Substitutions in an antibody Fv modelled against the cyclin-dependent kinases regulatory subunit

The target was the cyclin-dependent kinases regulatory subunit, a small eukaryotic protein that associates with cell-cycle kinases. Its site comprised strands and adjoining loops bearing aromatic and acidic side chains, together with a polar C-terminal segment.

Target: MAHKQIYYSDKYFDEYYEYRHVMLPRELSKQVPKTHLMSEEEWRRLGVQQSLGWVHYMIHEPEPHILLFRRPLPKDQQK

Starting Fv: VH: QVQLQQSGPELVKPGASVKISCKASGYEFTLSSMSWVKQRPGEGPEWIGRINPLLGITSSTGKFKDKATLTADKSSNTAYIHLSSLTSEDSAVYFCARPFSSGGFAYWGQGTTLTVSS VL: DIQMTQSPASLSASVGEAVTITCRLSENVRNRLAWYQQKQGKSPQLLVYRAGNLAEGVPSRFSGSGSGTQFSLKINSLQPEDFGTYYCQHFYRGSSTFGGGTKLEIK

Modelled complex:
């Protein structure tokens, strides 16, 4: 049975970025563009709620209902 | 209910390697990172690092960067820590742990005792 | 690296007393601090998350407070099951560190 809410992963990190991914319910996933990465306005319109600076940086082809976000770490947190 | 089941105790010789597993159930494995924690007898816990199972992205403290390698297998809902070049300093209980939302580790494995002995 | 100092290292108290354990950090971690109780031979158990929120099933005699660089865990009216070791932990800037611990013993 498919979930009806947007689920947010915890944040995870590498040397330069912090990351988060979002799992969309099936109805919202049908509205995800297949031709481009979404702007902030576009993913907010889908109902994704998160702070500023998150970039939809890659389409997750195996599971397109999963949106992949990242943003640069502040320079004082970069390794 | 969230459960984290770790592999059994290990007795190994110095210089060897070991791989400890943590099988997760009761939640969507890729929505949460898995952390690993070391605790020597009589000491406090020590955070090793974390892995996100969706993409395999990891971070760890510098102390463990060359000692521990974290991996995850989405198909079996299992996270792993691989410890290499073992010395007596690596003898400890190793825990996997998963955060509750963003505020602390609410879910812990039962611990795996590693003994490195000549 | 964020340095953490947990105090006291050990504490003796009687059933029914109130105790306070503190955690000081070298940098501002906002509210990204948790408290744990650990019994001998067991995994740590989460008591408080995000400085002041009680984890599920934790008795109301436990409370957390503080922000930034100084945090406290208070236990009102100690019960026999409250004796053990307590740890703070931060989760700031993608890393985490535990405090050195406070052993709480029966007087």
């Amino acid at each position: 049975m498919a979930h009806k809410q947007i689920y947010y992963s915890d944040k995870y990190f590498d040397e330069y970025y912090e990351y988060r991914h979002v799992m969309l319910p099936r109805e919202l996933s049908k509205q995800v563009p297949k031709t481009h990465l979404m702007s902030e306005e576009e993913w907010r319109r889908l109902g994704v709620q998160q702070s500023l600076g998150w970039v939809h940086y890659m389409i997750h082809e195996p599971e397109p209902h999963i949106l992949l976000f990242r943003r640069p770490l502040p320079k004082d947190q970069q390794k | 209910q969230v459960q984290l089941q770790q592999s059994g105790p290990e007795l190994v010789k110095p210089g060897a390697s070991v791989k400890i597993s943590c099988k997760a159930s009761g939640y969507e494995f890729t929505l949460s990172s898995m952390s690993w924690v070391k605790q020597r007898p009589g000491e406090g816990p020590e955070w090793i690092g974390r892995i996100n199972p969706l993409l395999g992205i990891t971070s760890s403290t510098g102390k463990f960067k060359d000692k521990a390698t974290l991996t995850a297998d989405k198909s079996s809902n299992t996270a792993y820590i691989h410890l290499s070049s073992l010395t007596s300093e690596d003898s400890a209980v190793y825990f996997c742990a998963r955060p509750f939302s963003s505020g602390g580790f609410a879910y812990w494995g039962q611990g795996t005792t590693l003994t490195v002995s000549s | 690296d964020i340095q953490m100092t947990q105090s006291p290292a050990s504490l003796s108290a009687s059933v029914g007393e109130a105790v306070t354990i503190t955690c000081r950090l070298s940098e501002n971690v906002r509210n990204r601090l948790a408290w744990y109780q650990q019994k001998q031979g067991k995994s740590p158990q989460l008591l408080v998350y995000r400085a002041g929120n009680l984890a599920e099933g934790v008795p109301s005699r436990f409370s957390g407070s503080g922000s930034g660089t100084q945090f406290s865990l208070k236990i009102n009216s100690l019960q026999p099951e409250d004796f053990g070791t307590y740890y703070c932990q931060h989760f700031y800037r993608g890393s985490s560190t535990f405090g050195g611990g406070t052993k709480l013993e029966i007087k």

All structures and binding effects were predicted by computation, and none was measured experimentally. Numbering is sequential along each chain. Binder residues are marked VH or VL, and unmarked residues belong to the target.

Initially, VH Leu31 in CDR-H1 lay against Tyr7, Ser9 and Met23 and formed a backbone hydrogen bond with Asp10. In CDR-H2, VH Asn52 and VH Ile57 contacted Tyr12, while VH Leu54 covered His21, His60 and Ile66. VL Arg93 in CDR-L3 paired with Asp76. Each mutant was made from, and compared with, the current lead, at first this Fv.

VH P99R with VL R30Y left predicted affinity about unchanged. Both proline and arginine at VH 99, in CDR-H3, only grazed Asp10, and neither residue at VL 30, in CDR-L1, made steady contact. VH Ser33 lost a hydrogen bond to Asp10. The starting Fv was kept.

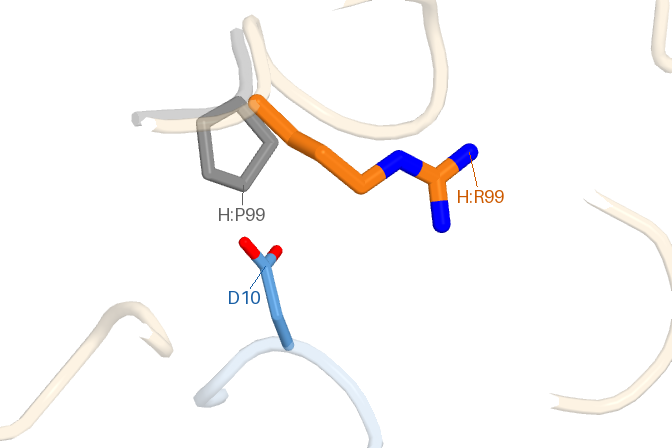
VH P99R is shown near Asp10, with the old side chain gray, the new one orange and target residues blue. The close-ups each come from a single predicted structure, whose polar contacts are dashed; only those that persist from model to model count as bonds in the text.

VH N52R with VH P99G ranked far lower, and the complex could not be modelled reliably. Arginine may have been too large for the space beside Tyr12, or glycine may have loosened CDR-H3.

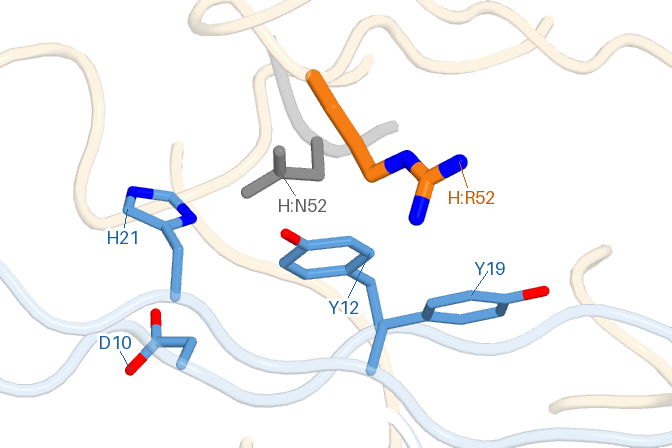
VH N52R is shown with Asp10, Tyr12, Tyr19 and His21.

VH P99R with VL G94T increased predicted affinity and became the current lead. VL Gly94 had only brushed Phe13, whereas threonine supplied a side chain that rested against Phe13 and Leu73. VH Arg99 made no steady contact, so the added CDR-L3 packing was the likelier cause, although it was not tested alone.

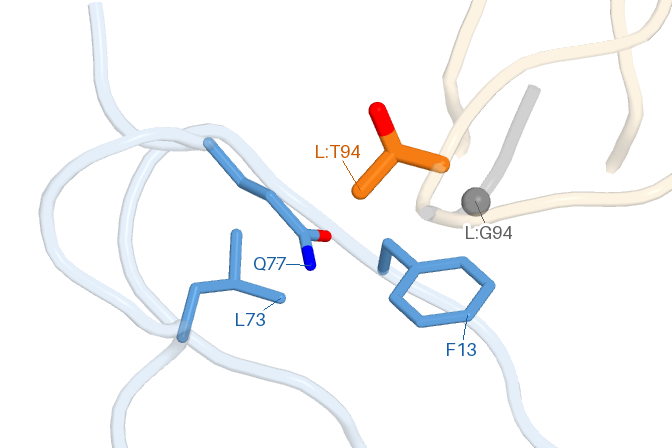
VL G94T is shown with Phe13, Leu73 and Gln77.

Combining VH L31R, L55R, I57G and T58V gave a much poorer predicted binder with no dependable pose. Two leucines became charged, including the one against Tyr7 and Met23, and glycine removed the side chain that had met Tyr12 and Tyr19. Lost hydrophobic packing was a plausible explanation.

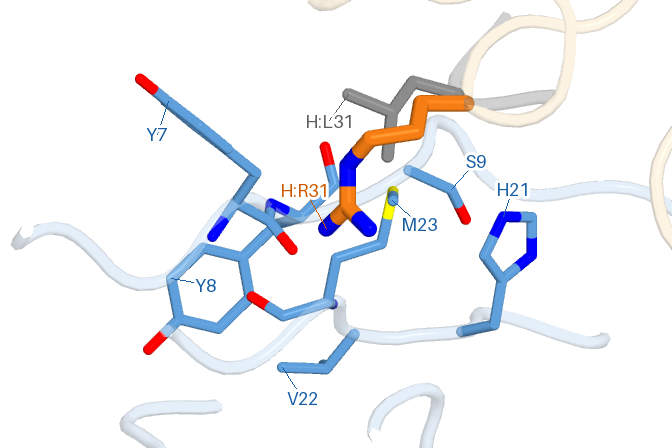
VH L31R is overlaid on the earlier design's pose near Tyr7, Ser9 and Met23.

The mutant carrying VH S33V, N52V, F100K and S102D ranked higher and was carried forward. Both valines lay against Tyr12, offering its ring a nonpolar surface in place of polar side chains. VH Lys100, like the phenylalanine before it, made no steady contact, and VH Asp102 scarcely reached Lys11. The pose shifted, creating salt bridges from VH Arg98 to Asp10 and from VL Arg30 to Asp76, while VH Arg50 traded packing against Phe13 for a hydrogen bond to its backbone. No single substitution could be credited.

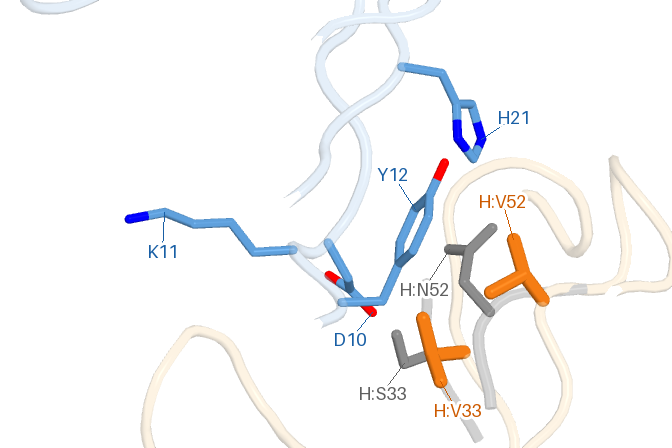
VH S33V and N52V are shown with Asp10, Lys11, Tyr12 and His21.

VH T30I with VL Y92F was predicted to stabilize the complex and became the current lead. VH 30 exchanged a backbone hydrogen bond to His21 for packing against Glu63 and Ile66. VL 92, now lacking a hydroxyl, lost its hydrogen bond to the Asp76 backbone but lay against Asp76 and Gln77. The added packing may have outweighed the lost bonds.

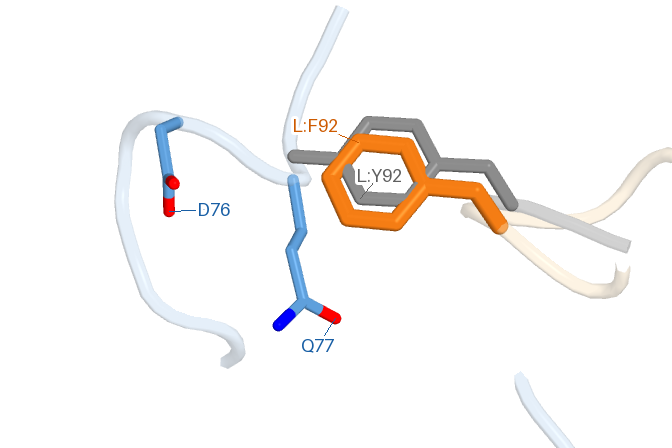
VL Y92F is shown with Asp76 and Gln77.

With VH S101T and VL R93G, predicted affinity decreased. VH 101 switched its hydrogen bond from the Lys11 backbone to Asp10. Glycine at VL 93 gave up arginine's bond to the Asp76 backbone and its packing against Gln77 and Lys79, probably the costlier change.

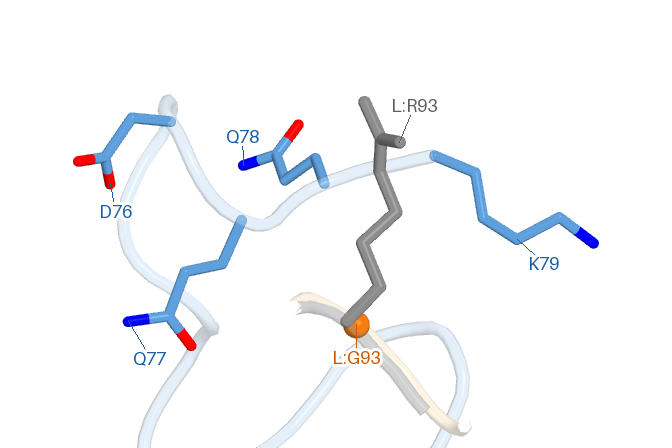
VL R93G is shown with Asp76, Gln77, Gln78 and Lys79.

VH L31V with VH S32P was expected to reduce affinity sharply. The shorter valine kept neither leucine's packing nor its backbone bond to Asp10. VH Pro32 touched Ser9, and VH Phe29 now met Tyr7 and Met23, suggesting that the more constrained residues had rearranged CDR-H1.

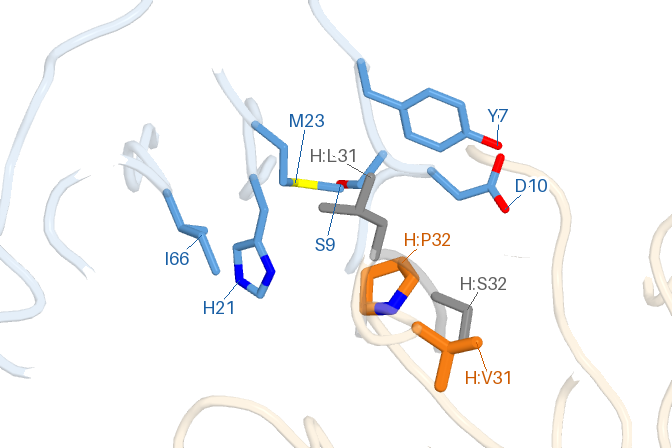
VH L31V and S32P are shown with Tyr7, Ser9, Asp10 and Met23.

The reversions VH V52N and VL F92Y together ranked far lower. Asparagine still contacted Tyr12, but VL Tyr92 lost hold of Asp76 and Gln77, and VH Arg50 lost its bond to Phe13. Both restored residues had served in earlier leads, so their effect probably depended on the surrounding substitutions.

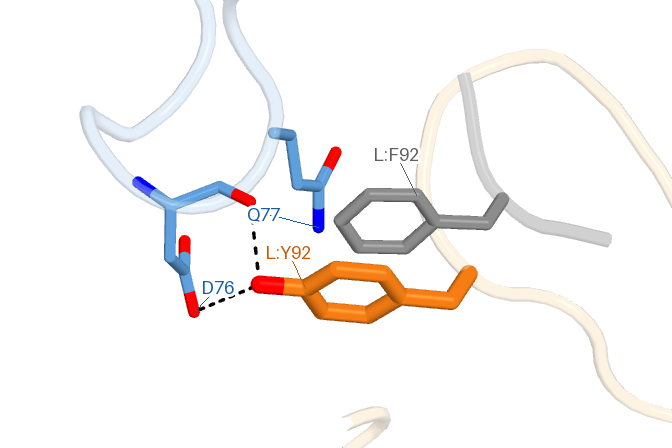
VL F92Y is shown with Asp76 and Gln77.

VH E28L, L31Y, V33R and L55W were predicted to destabilize the complex greatly, and the Fv could not be placed with confidence. Bulkier side chains may have crowded the surfaces where VH Leu31 had met Met23, VH Val33 had met Tyr12, and VH Leu55 had met Met58, His60 and Leu68.

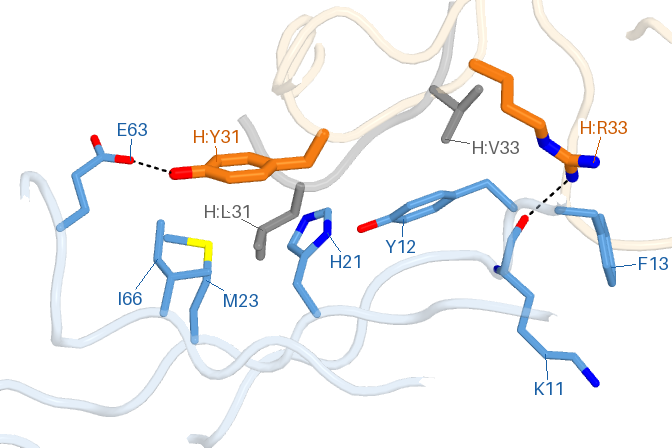
VH L31Y and V33R are shown with Tyr12, Phe13, His21 and Met23.

VH E28L, S32F and K100I with VL R93Y ranked about level with the current lead and were not retained. VH Leu28 gained packing against Tyr7, as did VH Phe32 against Asp10, while VH Ile100 made no steady contact. VL Tyr93 reached Leu73 and bonded to the backbone of Gln77 instead of Asp76. Losses elsewhere, including the contact between VH Leu31 and Met23, may have offset these gains.

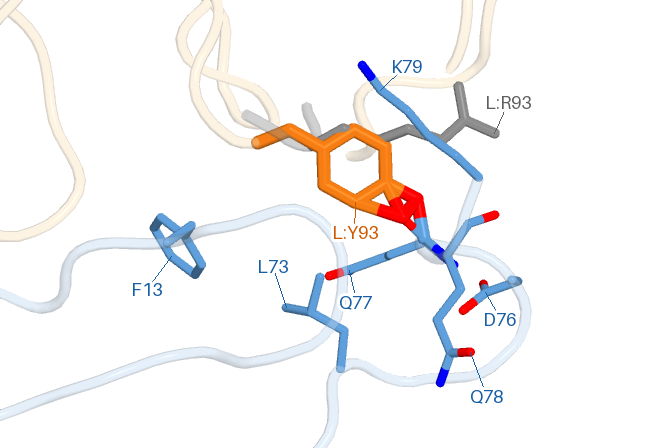
VL R93Y is shown with Leu73, Asp76, Gln77 and Lys79.

VH E28K, L31T and I57F with VL T94R produced a poorer predicted binder. VH Thr31 kept the Asp10 backbone bond but lost Tyr7 and Met23, and VH Phe57 gave up isoleucine's contact with Tyr12. VH Lys28 reached Tyr7, and VL Arg94 preserved contacts with Phe13 and Asp14, apparently without compensating for the lost hydrophobic packing.

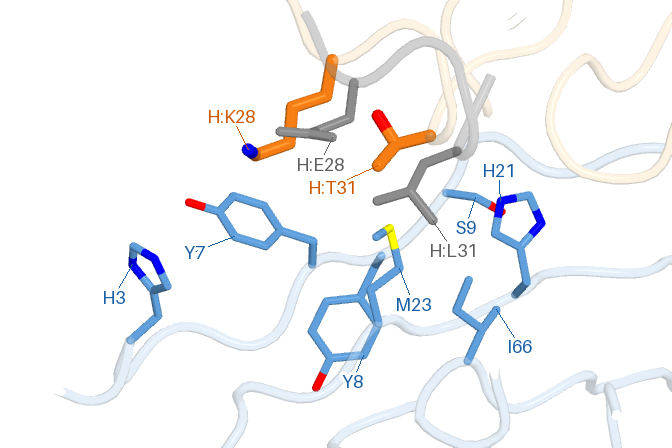
VH L31T and E28K are shown with Tyr7, Ser9 and Met23.

For VH S32L, V52T and R99Y with VL R30E, predicted affinity decreased steeply. The substituted VH positions kept much the same contacts, but VL 30 lost its salt bridge to Asp76. Repulsion between the two carboxylates may have contributed, as may the more polar threonine beside Tyr12.

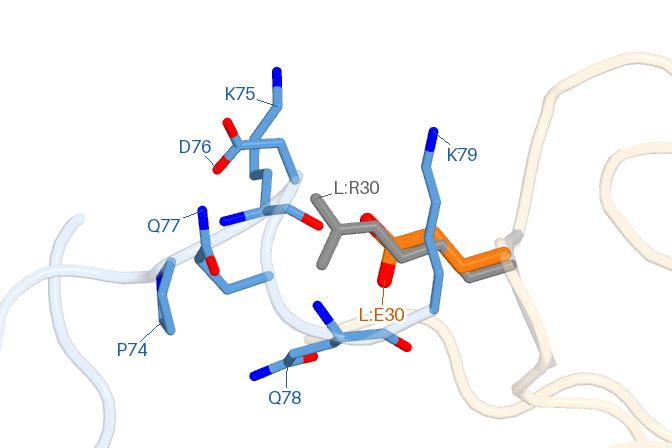
VL R30E is shown with Pro74, Lys75, Asp76 and Gln77.

VH I30V with VH R50Y was expected to reduce affinity. The smaller valine relinquished Glu63 and Ile66 and formed a backbone bond to His21. VH Tyr50 kept the bond to Phe13 and added packing against Tyr12, but VH Leu54 and VH Leu55 both lost His60, suggesting a less favorable seating of CDR-H2.

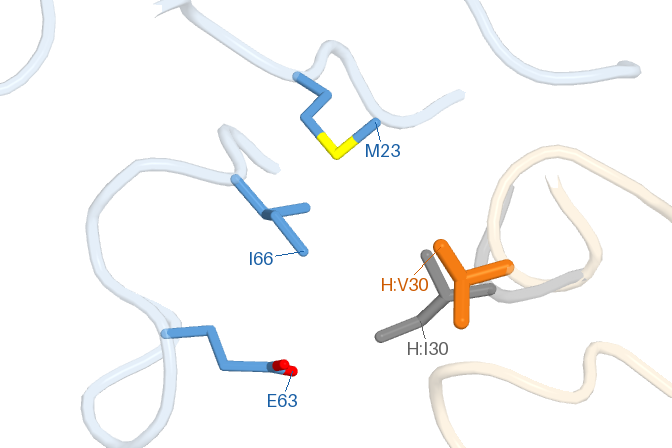
VH I30V is shown with Met23, Glu63 and Ile66.

VH E28I with VH L31M was expected to enhance affinity and became the current lead. Where glutamate had only skimmed Met23, isoleucine lay against both Tyr7 and Met23. Methionine retained leucine's contacts, including the Asp10 backbone bond, and added Tyr8, His21 and Val22. Its longer, unbranched side chain probably followed this surface more closely, although the two substitutions were not separated. VH Ile30 traded Glu63 and Ile66 for the His21 bond, so that packing appeared dispensable.

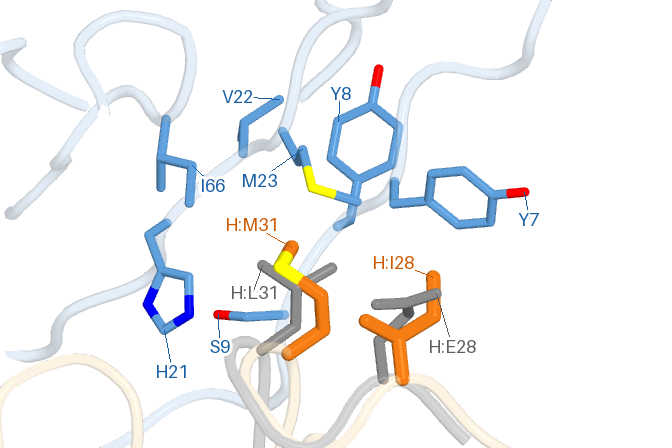
VH L31M and E28I are shown with Tyr7, Tyr8, His21, Val22 and Met23.

VH L55S with VH R99K ranked lower. Serine lost leucine's light contacts with Tyr12, His60 and Leu68, and lysine grazed only Asp10, whereas arginine had also reached Lys11 and Phe13. VH Ser32 gained a hydrogen bond to Asp10. These small contact changes did not clearly explain the decline.

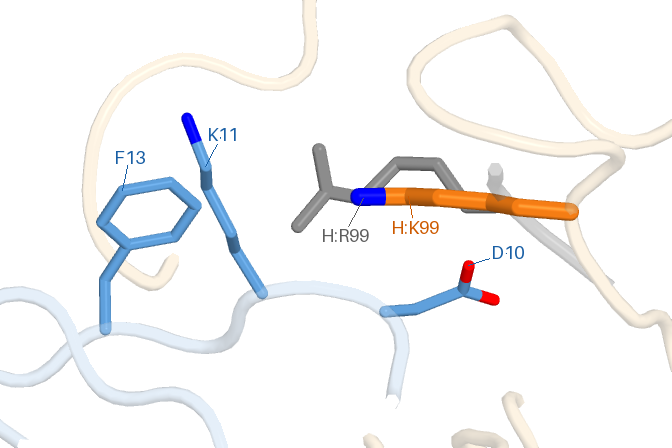
VH R99K is shown with Asp10, Lys11 and Phe13.

The best design overall carried VH E28I, T30I, L31M, S33V, N52V, P99R, F100K and S102D, with VL Y92F and G94T. It ranked far higher than the starting Fv, and its interface was predicted with confidence.

Final Fv: VH: QVQLQQSGPELVKPGASVKISCKASGYIFIMSVMSWVKQRPGEGPEWIGRIVPLLGITSSTGKFKDKATLTADKSSNTAYIHLSSLTSEDSAVYFCARRKSDGGFAYWGQGTTLTVSS VL: DIQMTQSPASLSASVGEAVTITCRLSENVRNRLAWYQQKQGKSPQLLVYRAGNLAEGVPSRFSGSGSGTQFSLKINSLQPEDFGTYYCQHFFRTSSTFGGGTKLEIK

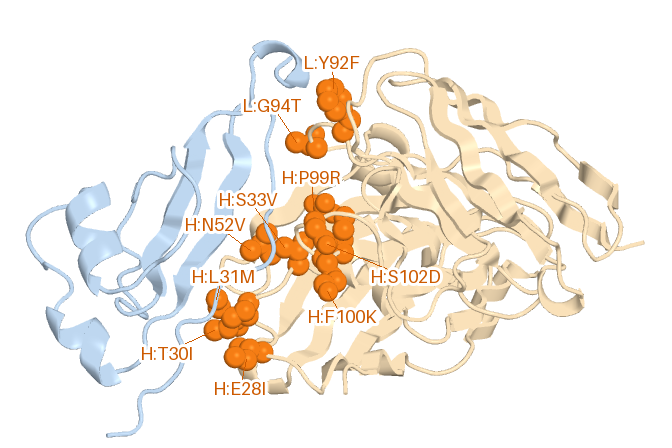
The final complex is shown with the target pale blue, the binder pale orange and side chains that differ from the start as orange spheres.

The predictions favored a hydrophobic VH surface bordered by polar contacts. Isoleucine at VH 28 and methionine at VH 31 together suited the Tyr7 and Met23 patch, with the CDR-H1 backbone bonded to Asp10 and His21. Tyr12 was best served by aliphatic residues, namely valines at VH 33 and VH 52 and isoleucine at VH 57, while VH Leu54 covered His21, His60 and Ile66. Around this core, the preferred design placed arginines at VH 98, VL 30 and VH 50 against Asp10, Asp76 and the Phe13 backbone, respectively. It also set VL Thr94 against Phe13, and VL Phe92 and a large residue at VL 93 against Gln77.

Because substitutions were made in groups, the features to avoid were inferred from combinations. The predictions disfavored short branched, charged or aromatic residues at VH 31, proline at VH 32, arginine at VH 33 or VH 52, an acidic residue at VL 30, and glycine at VH 57 or VL 93.